The nanobody covers a helix and a neighboring strand and loop of a DUF4160 domain-containing protein from Cytophagaceae. The helix mixes charged and hydrophobic side chains, while the strand and loop offer a greasy patch and an accessible backbone edge.

Target: MPTIFRKQGWRVFFYSNEGNEQMHIHAIKGETEVKYWISQKLNMISYANSFNLKPMQQREIEELLIEQLPRIIKTWNNYFNFYQ

Starting nanobody: QVQLQESGGGLVQAGGSLRLSCAASGHTSSIFAVGWFRQAPGKEREFVGAINWRNGRTSYADSVKDRFTISRDNAKNTVYLEMNNLKPEDTAVYYCAATIVIRDDLSNPDWYNYWGQGTQVTVSS

The two are predicted to dock like this:
């Protein structure tokens, strides 16, 4: 489970076996889990699913993901394109 | 980080018209959509309408449909709410808000990451 970054108690990562899926991330903070799809074409994100995510936490992680979006896209592409 | 500032509120007679502006600054390229919400004293914040920042498509609450129009000026990073045939029940503080995430449903205030401070609209009978 490669970690992309850690910030504000969130760990943002992807699973190494999900490279054939649409670009996405998983984020965890305590008992909270969330998944977002990444659109490289649009340079945007969309909600996929979550567990125990409250609205304030959702806005928090979304702002972090958008702030870090270049790193996320680069890390995903380097990992999966390099090993394919 | 996106900053939003509403303007154009005021006092207007029933049947009148008013145009609100929402000026966006900061990281405006991250905006997916801008929504307008309103809150009357003692009531929950209510969806008014929204515009997709990229393709210009709009949606409206049933209560304001055919009376209100949302538009944007891309050169000025500004969204407008044109309100026509105003009624006393339109009296509220009007807020603009921005979401930075692709959404199908723009009516839920919980989806909005950034909010303006609000502008008062008062419609007298």
């Amino acid at each position: 489970m490669p970690t992309i970054f850690r910030k504000q108690g969130w760990r943002v990562f992807f699973y190494s076996n999900e490279g054939n899926e649409q670009m996405h991330i998983h984020a965890i903070k305590g008992e909270t889990e969330v998944k977002y799809w990444i659109s490289q074409k649009l340079n945007m994100i969309s909600y996929a699913n979550s567990f125990n995510l409250k609205p304030m936490q959702q806005r928090e992680i979304e702002e972090l993901l958008i702030e870090q979006l270049p790193r996320i896209i680069k890390t995903w592409n380097n990992y999966f394109n390099f090993y394919q | 980080q996106v900053q939003l500032q509403e303007s154009g509120g005021g006092l207007v007679q029933a049947g009148g018209s008013l145009r609100l502006s929402c000026a966006a600054s900061g990281h405006t390229s991250s905006i997916f959509a801008v929504g307008w919400f309103r809150q009357a004293p003692g009531k929950e914040r209510e969806f008014v309408g929204a515009i997709n920042w990229r393709n210009g498509r709009t949606s409206y609450a049933d209560s304001v449909k055919d009376r209100f129009t949302i538009s944007r000026d891309n050169a000025k990073n500004t969204v407008y709410l044109e309100m026509n045939n105003l009624k006393p029940e339109d009296t509220a503080v009007y807020y603009c808000a921005a979401t930075i995430v692709i959404r199908d449903d723009l009516s839920n205030p919980d989806w909005y990451n950034y909010w303006g401070q609000g502008t008062q609209v008062t419609v007298s009978s």

Numbering is sequential along each chain, with no antibody scheme. All structures and changes in binding are predictions, not measurements.

Initially, the binder's CDR3 makes most of the contacts, pairing with the strand at target Ile45 and lying along the helix from Pro55 to Ile66. Binder Phe32 in CDR1 and Arg54 in CDR2 rest on target Met44. Each mutant is built on the running best, initially this design, and compared with it.

## Mutant 1

Ile31Asn + Asp110His + Tyr112Arg is predicted to be strongly deleterious. No reliable pose emerges. Binder Ile31 and Tyr112 only graze the target, whereas Asp110 rests on target Pro55 and hydrogen-bonds through its backbone to Arg59. Removing an acid and adding a base near that arginine may be unfavorable.

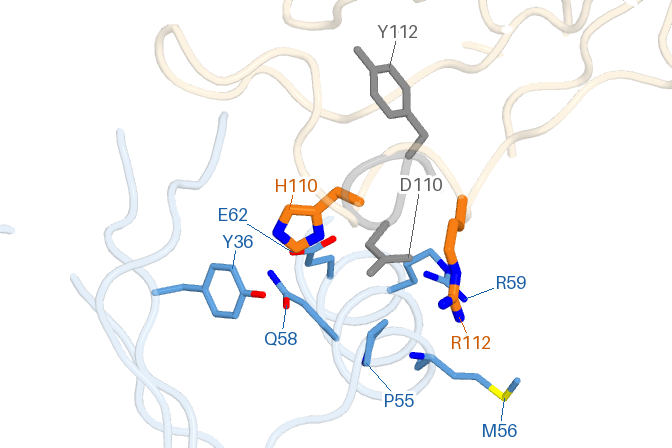
Asp110His + Tyr112Arg laid onto the earlier pose near target Pro55 and Arg59, with old side chains gray, new ones orange and target residues blue. Here and below, any dashes link polar atoms that lie close in one sampled model; the description keeps to bonds found in a majority of the models.

## Mutant 2

Asp110Thr is inferior by the score. Threonine loses both the packing on target Pro55 and the hydrogen bond to Arg59. Since that bond uses the binder's backbone, the aspartate probably helps indirectly, shaping the loop or complementing the arginine's charge.

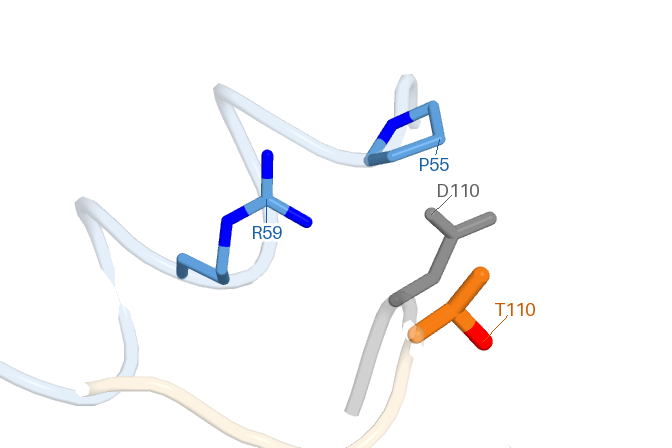
Asp110Thr beside target Pro55 and Arg59.

## Mutant 3

Ile102Phe + Arg103His + Tyr114Phe is expected to hurt badly, and the complex cannot be modelled with confidence. In the running best, Ile102 packs on target Met44 and Ile45 and pairs with the Ile45 backbone, Arg103 salt-bridges to Glu62, and Tyr114 lies against Glu63. Histidine is a short, mostly uncharged substitute for arginine, but any of the three could be responsible.

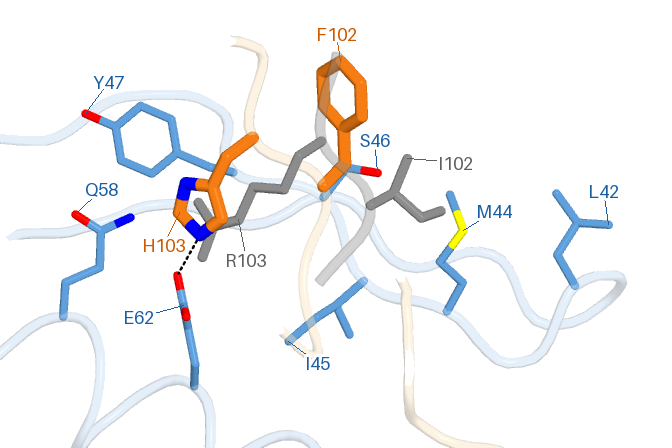
Ile102Phe + Arg103His near target Met44, Ile45 and Glu62.

## Mutant 4

Asp110Gly is predicted to be deleterious. Like threonine, glycine only brushes target Arg59 and gives up Pro55. Two quite different replacements losing the same contacts suggests that aspartate itself matters.

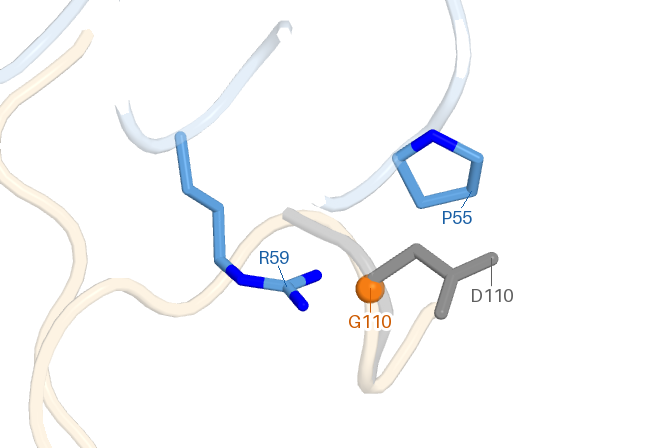
Asp110Gly with target Pro55 and Arg59.

## Mutant 5

Ile31Pro is expected to hurt. Either residue only skims target Met44, yet the pose shifts, perhaps because proline constrains CDR1. Binder Arg54 trades its hydrogen bond to the target Leu42 backbone for packing, Ile100 leaves Glu63, and Ile102 stops packing on Ile45. A new contact between binder Asn113 and target Ile66 apparently does not compensate.

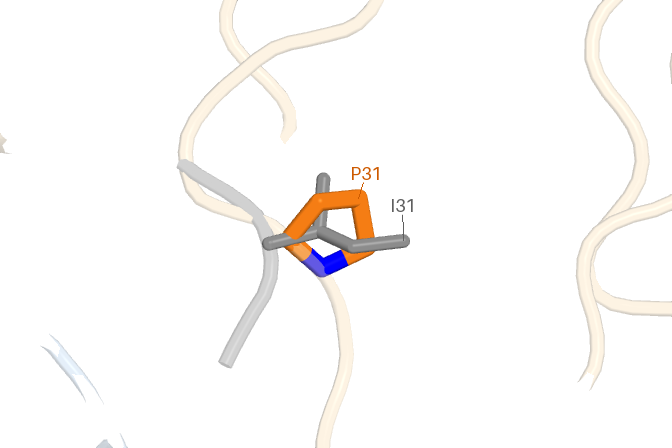
Ile31Pro, with the old binder laid onto the new pose and no target residue near enough to draw.

## Mutant 6

By the score, Arg54Asn + Arg103Leu + Asp110Asn is far inferior. With no dependable pose, we can only consider what is replaced: three charged residues that hold target Leu42, Glu62 and Arg59, respectively. Leucine cannot form the Glu62 salt bridge, though its share of the damage is unknown.

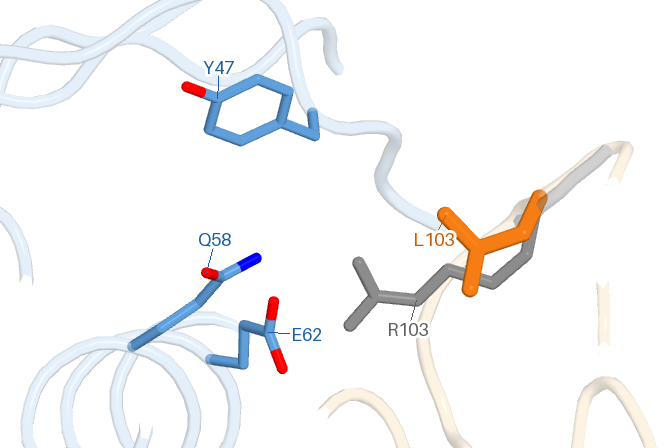
Arg103Leu laid onto the earlier pose near target Tyr47, Gln58 and Glu62.

## Mutant 7

Phe32Trp + Asn113Gly + Tyr114Phe is predicted to be severely deleterious. Its placement on the target is uncertain. Tryptophan may crowd the spot where Phe32 meets target Met44, glycine lacks the side chain with which Asn113 engages Glu62 and Glu63, and phenylalanine removes a hydroxyl beside Glu63.

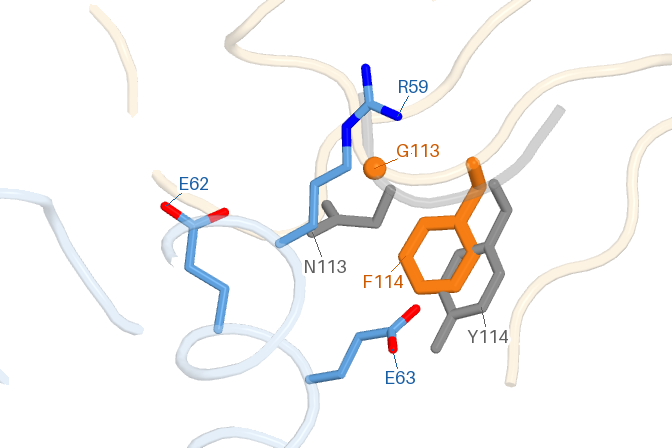
Asn113Gly + Tyr114Phe near target Arg59, Glu62 and Glu63.

## Mutant 8

Ser30Trp is predicted to be beneficial and becomes the running best. The CDR1 serine hardly reaches target Met44 and Ile66, but tryptophan packs on Ile66 and Glu67, plausibly burying exposed hydrophobic surface on the helix. Nearby, binder Tyr114 gains a hydrogen bond to Glu63, Ile100 moves from Glu63 to Glu62, and Asn113 stops packing on Glu63.

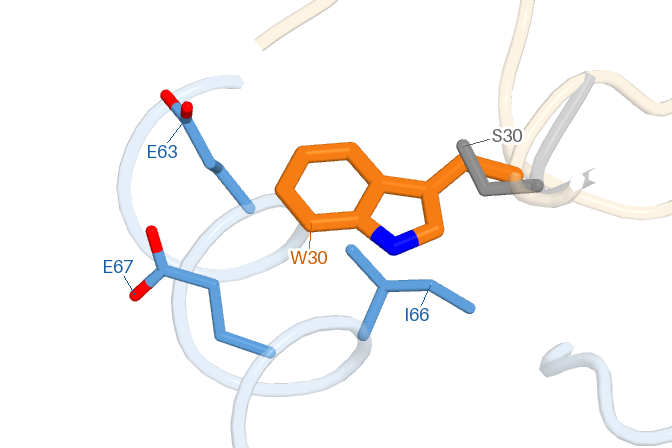
Ser30Trp beside target Glu63, Ile66 and Glu67.

## Mutant 9

Phe32His + Arg54Ile + Asp110Phe is expected to hurt considerably. His32 still touches target Met44, but Ile54 makes no lasting contact. Phe110 exchanges the Arg59 hydrogen bond for packing on target Lys54, Pro55 and Gln58, while binder Val101 reaches Tyr36 and Tyr47, and Trp111 reaches Tyr47. The extra packing seems a poor return for the lost hydrogen bonds to Leu42 and Arg59.

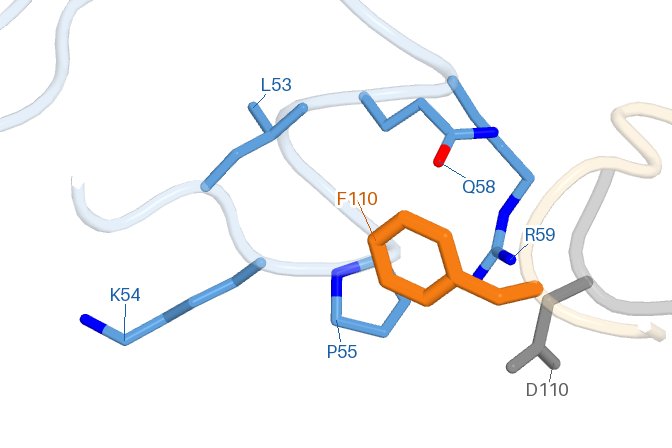
Asp110Phe near target Lys54, Pro55, Gln58 and Arg59.

## Mutant 10

Phe32Trp + Val101Tyr + Tyr112Phe is far inferior by the score and yields no trustworthy pose. Binder Val101 sits between strand and helix, against target Ile45, Ser46 and Glu62, where tyrosine probably lacks room. Tryptophan also adds bulk beside Met44, so the cause is not isolated; Tyr112 is peripheral.

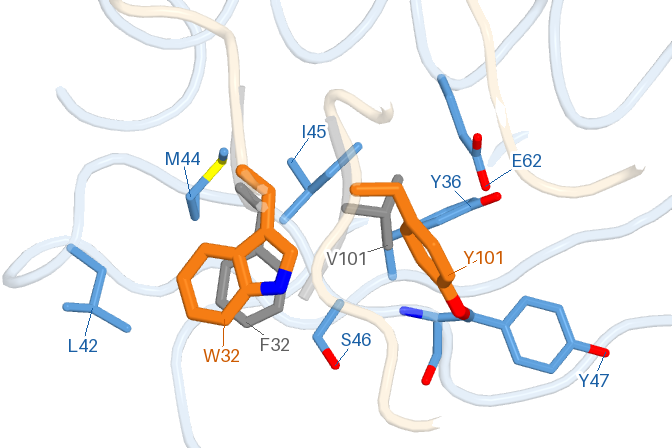
Val101Tyr + Phe32Trp near target Met44, Ile45, Ser46 and Glu62.

## Mutant 11

Arg54Val + Trp111Asp + Asn113His is expected to help, and all three substitutions are carried forward. His113 preserves the hydrogen bond to target Glu62 and adds packing on Arg59, Glu62 and Glu63, a plausible but unproven source of the gain. Val54 keeps Met44 while losing the bond to Leu42, and Asp111 forfeits only a marginal contact with Gln58. Binder Ile100 returns from Glu62 to Glu63, and Val101 leaves Ser46.

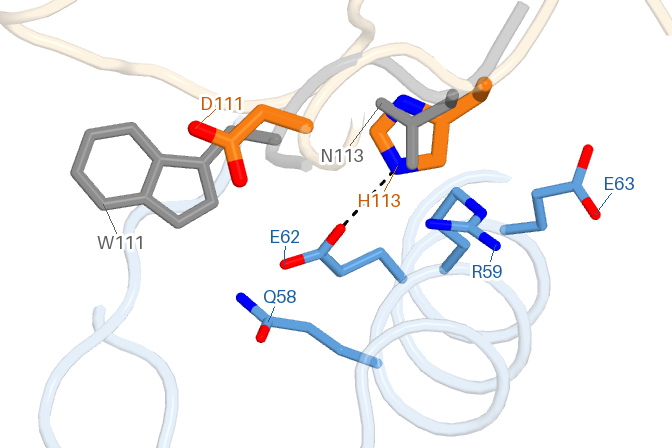
Asn113His + Trp111Asp near target Gln58, Arg59, Glu62 and Glu63.

## Mutant 12

Arg57Asp is predicted to be neutral, so the running best stands. Neither side chain at this CDR2 position contacts the target consistently, which probably explains why reversing the charge matters so little.

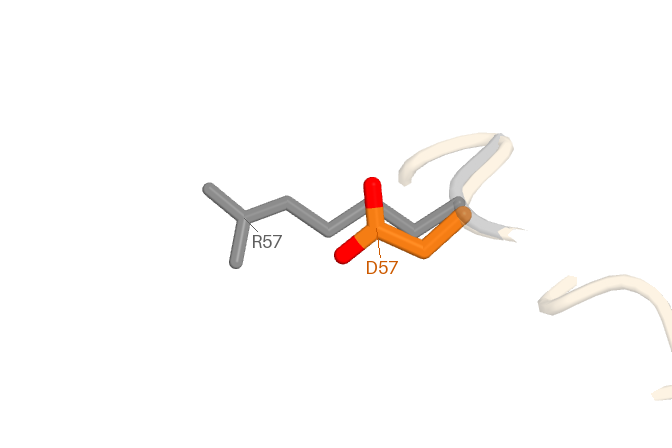
Arg57Asp, with no target residue near enough to draw.

## Mutant 13

Val101Ile is predicted to be strongly deleterious. One added methylene, where valine packs on target Ile45 and Glu62, leaves no credible pose. Together with the tyrosine-containing mutant, this suggests a tight site with no space for anything larger.

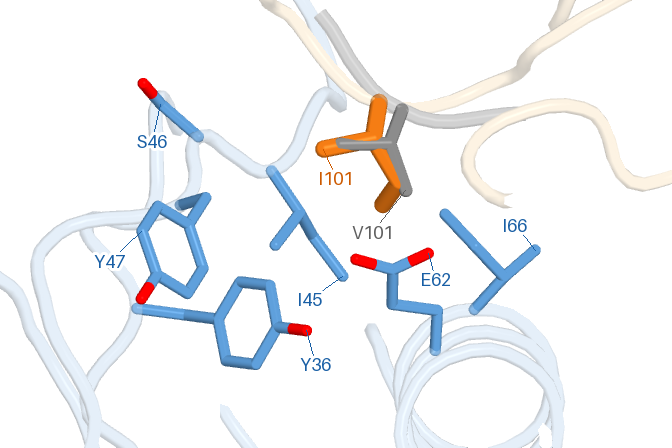
Val101Ile among target Tyr36, Ile45, Glu62 and Ile66.

## Mutant 14

Val54Leu + Arg57Asp + Thr99Asp is superior by the score and becomes the running best. The longer leucine spans target Leu42 and Met44, a good hydrophobic match, where valine reaches only Met44. Binder Asp111 also gains a hydrogen bond to Gln58. Neither new aspartate holds a target contact, and Arg57Asp alone is neutral, so leucine is the likeliest contributor, although Asp99 could act indirectly.

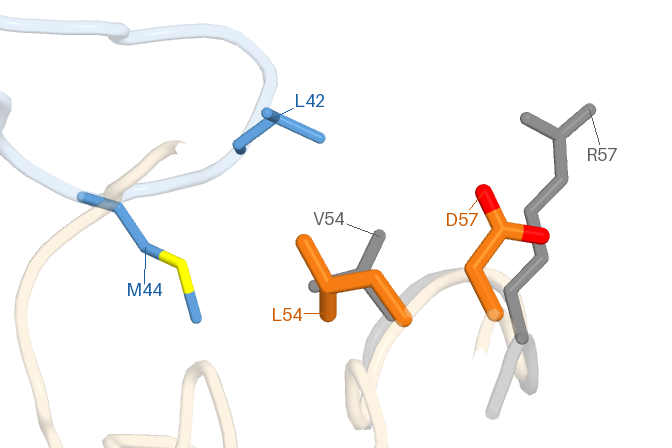
Val54Leu + Arg57Asp, with target Leu42 and Met44.

## Mutant 15

Arg103Tyr + Asp110Gly + His113Asn is expected to hurt greatly. Tyr103 loses the salt bridge to target Glu62, Gly110 again lets go of Pro55 and the Arg59 bond, and Asn113 keeps its Glu62 hydrogen bond without histidine's packing. Binder Asp111 loses its bond to Gln58 and Tyr114 its packing on Glu63. New packing by binder Trp30, Ile100 and Val101 apparently cannot offset this weakened grip on the helix.

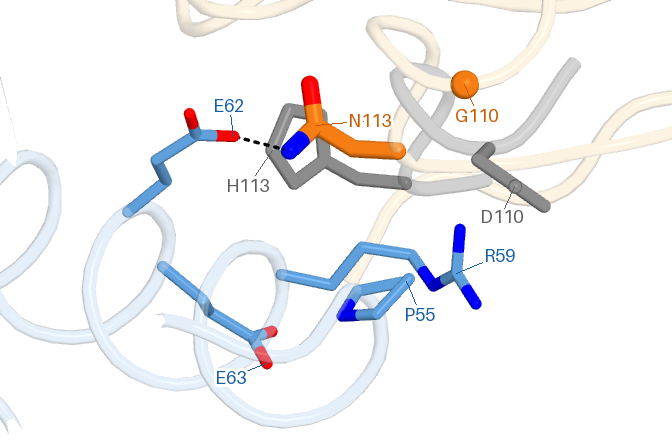
His113Asn + Asp110Gly near target Pro55, Arg59, Glu62 and Glu63.

## Mutant 16

Leu54Phe + Asp110Arg + His113Tyr is inferior by the score. Phe54 and Tyr113 retain their predecessors' contacts, Tyr113 adds a backbone hydrogen bond to target Arg59, and binder Ile102 reaches Leu42. Arg110, however, disengages, possibly repelled by Arg59. Also lost are binder Ile100's packing on Ile66, Tyr114's packing on Glu63 and Asp111's bond to Gln58.

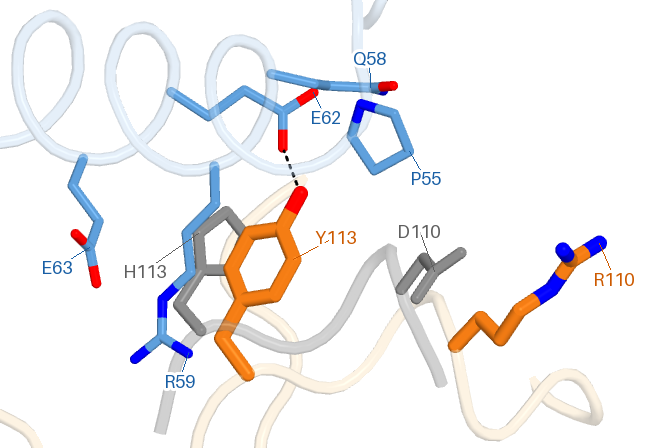
His113Tyr + Asp110Arg near target Pro55, Gln58, Arg59 and Glu62.

## What the target wants

The best design overall is mutant 14, carrying Ser30Trp + Arg54Leu + Arg57Asp + Thr99Asp + Trp111Asp + Asn113His relative to the start. It is far superior to the starting nanobody by the score, with a confidently predicted interface.

Final nanobody: QVQLQESGGGLVQAGGSLRLSCAASGHTSWIFAVGWFRQAPGKEREFVGAINWLNGDTSYADSVKDRFTISRDNAKNTVYLEMNNLKPEDTAVYYCAADIVIRDDLSNPDDYHYWGQGTQVTVSS

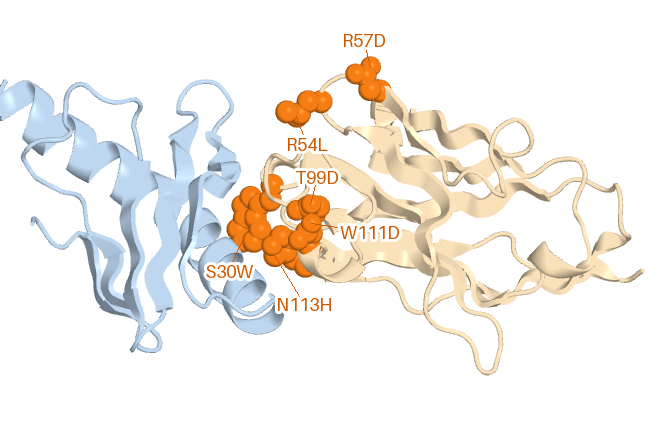
The final complex, with the target pale blue, the binder pale orange and side chains that differ from the start as orange spheres.

The predictions favor a snug hydrophobic center: binder Val101 against target Ile45 and Glu62, Ile102 paired with the strand, and Ile100 on Glu63 and Ile66. At the edges, they favor a large aromatic, Trp30, over target Ile66 and Glu67, with Phe32 on Met44 and Leu54 across Leu42 and Met44.

Along the helix, the favored partners are polar: binder Arg103 and His113 for target Glu62, Asp110 for Pro55 and Arg59, Asp111 for Gln58, and Tyr114 for Glu63. Single substitutions support Trp30, Val101 and Asp110; the other preferences rest on contacts and combined changes.

The predictions argue against enlarging Val101, putting proline at 31, replacing Asp110 and, less directly, giving up the Arg103 salt bridge. They favor adding packing at the rim while leaving these central contacts intact.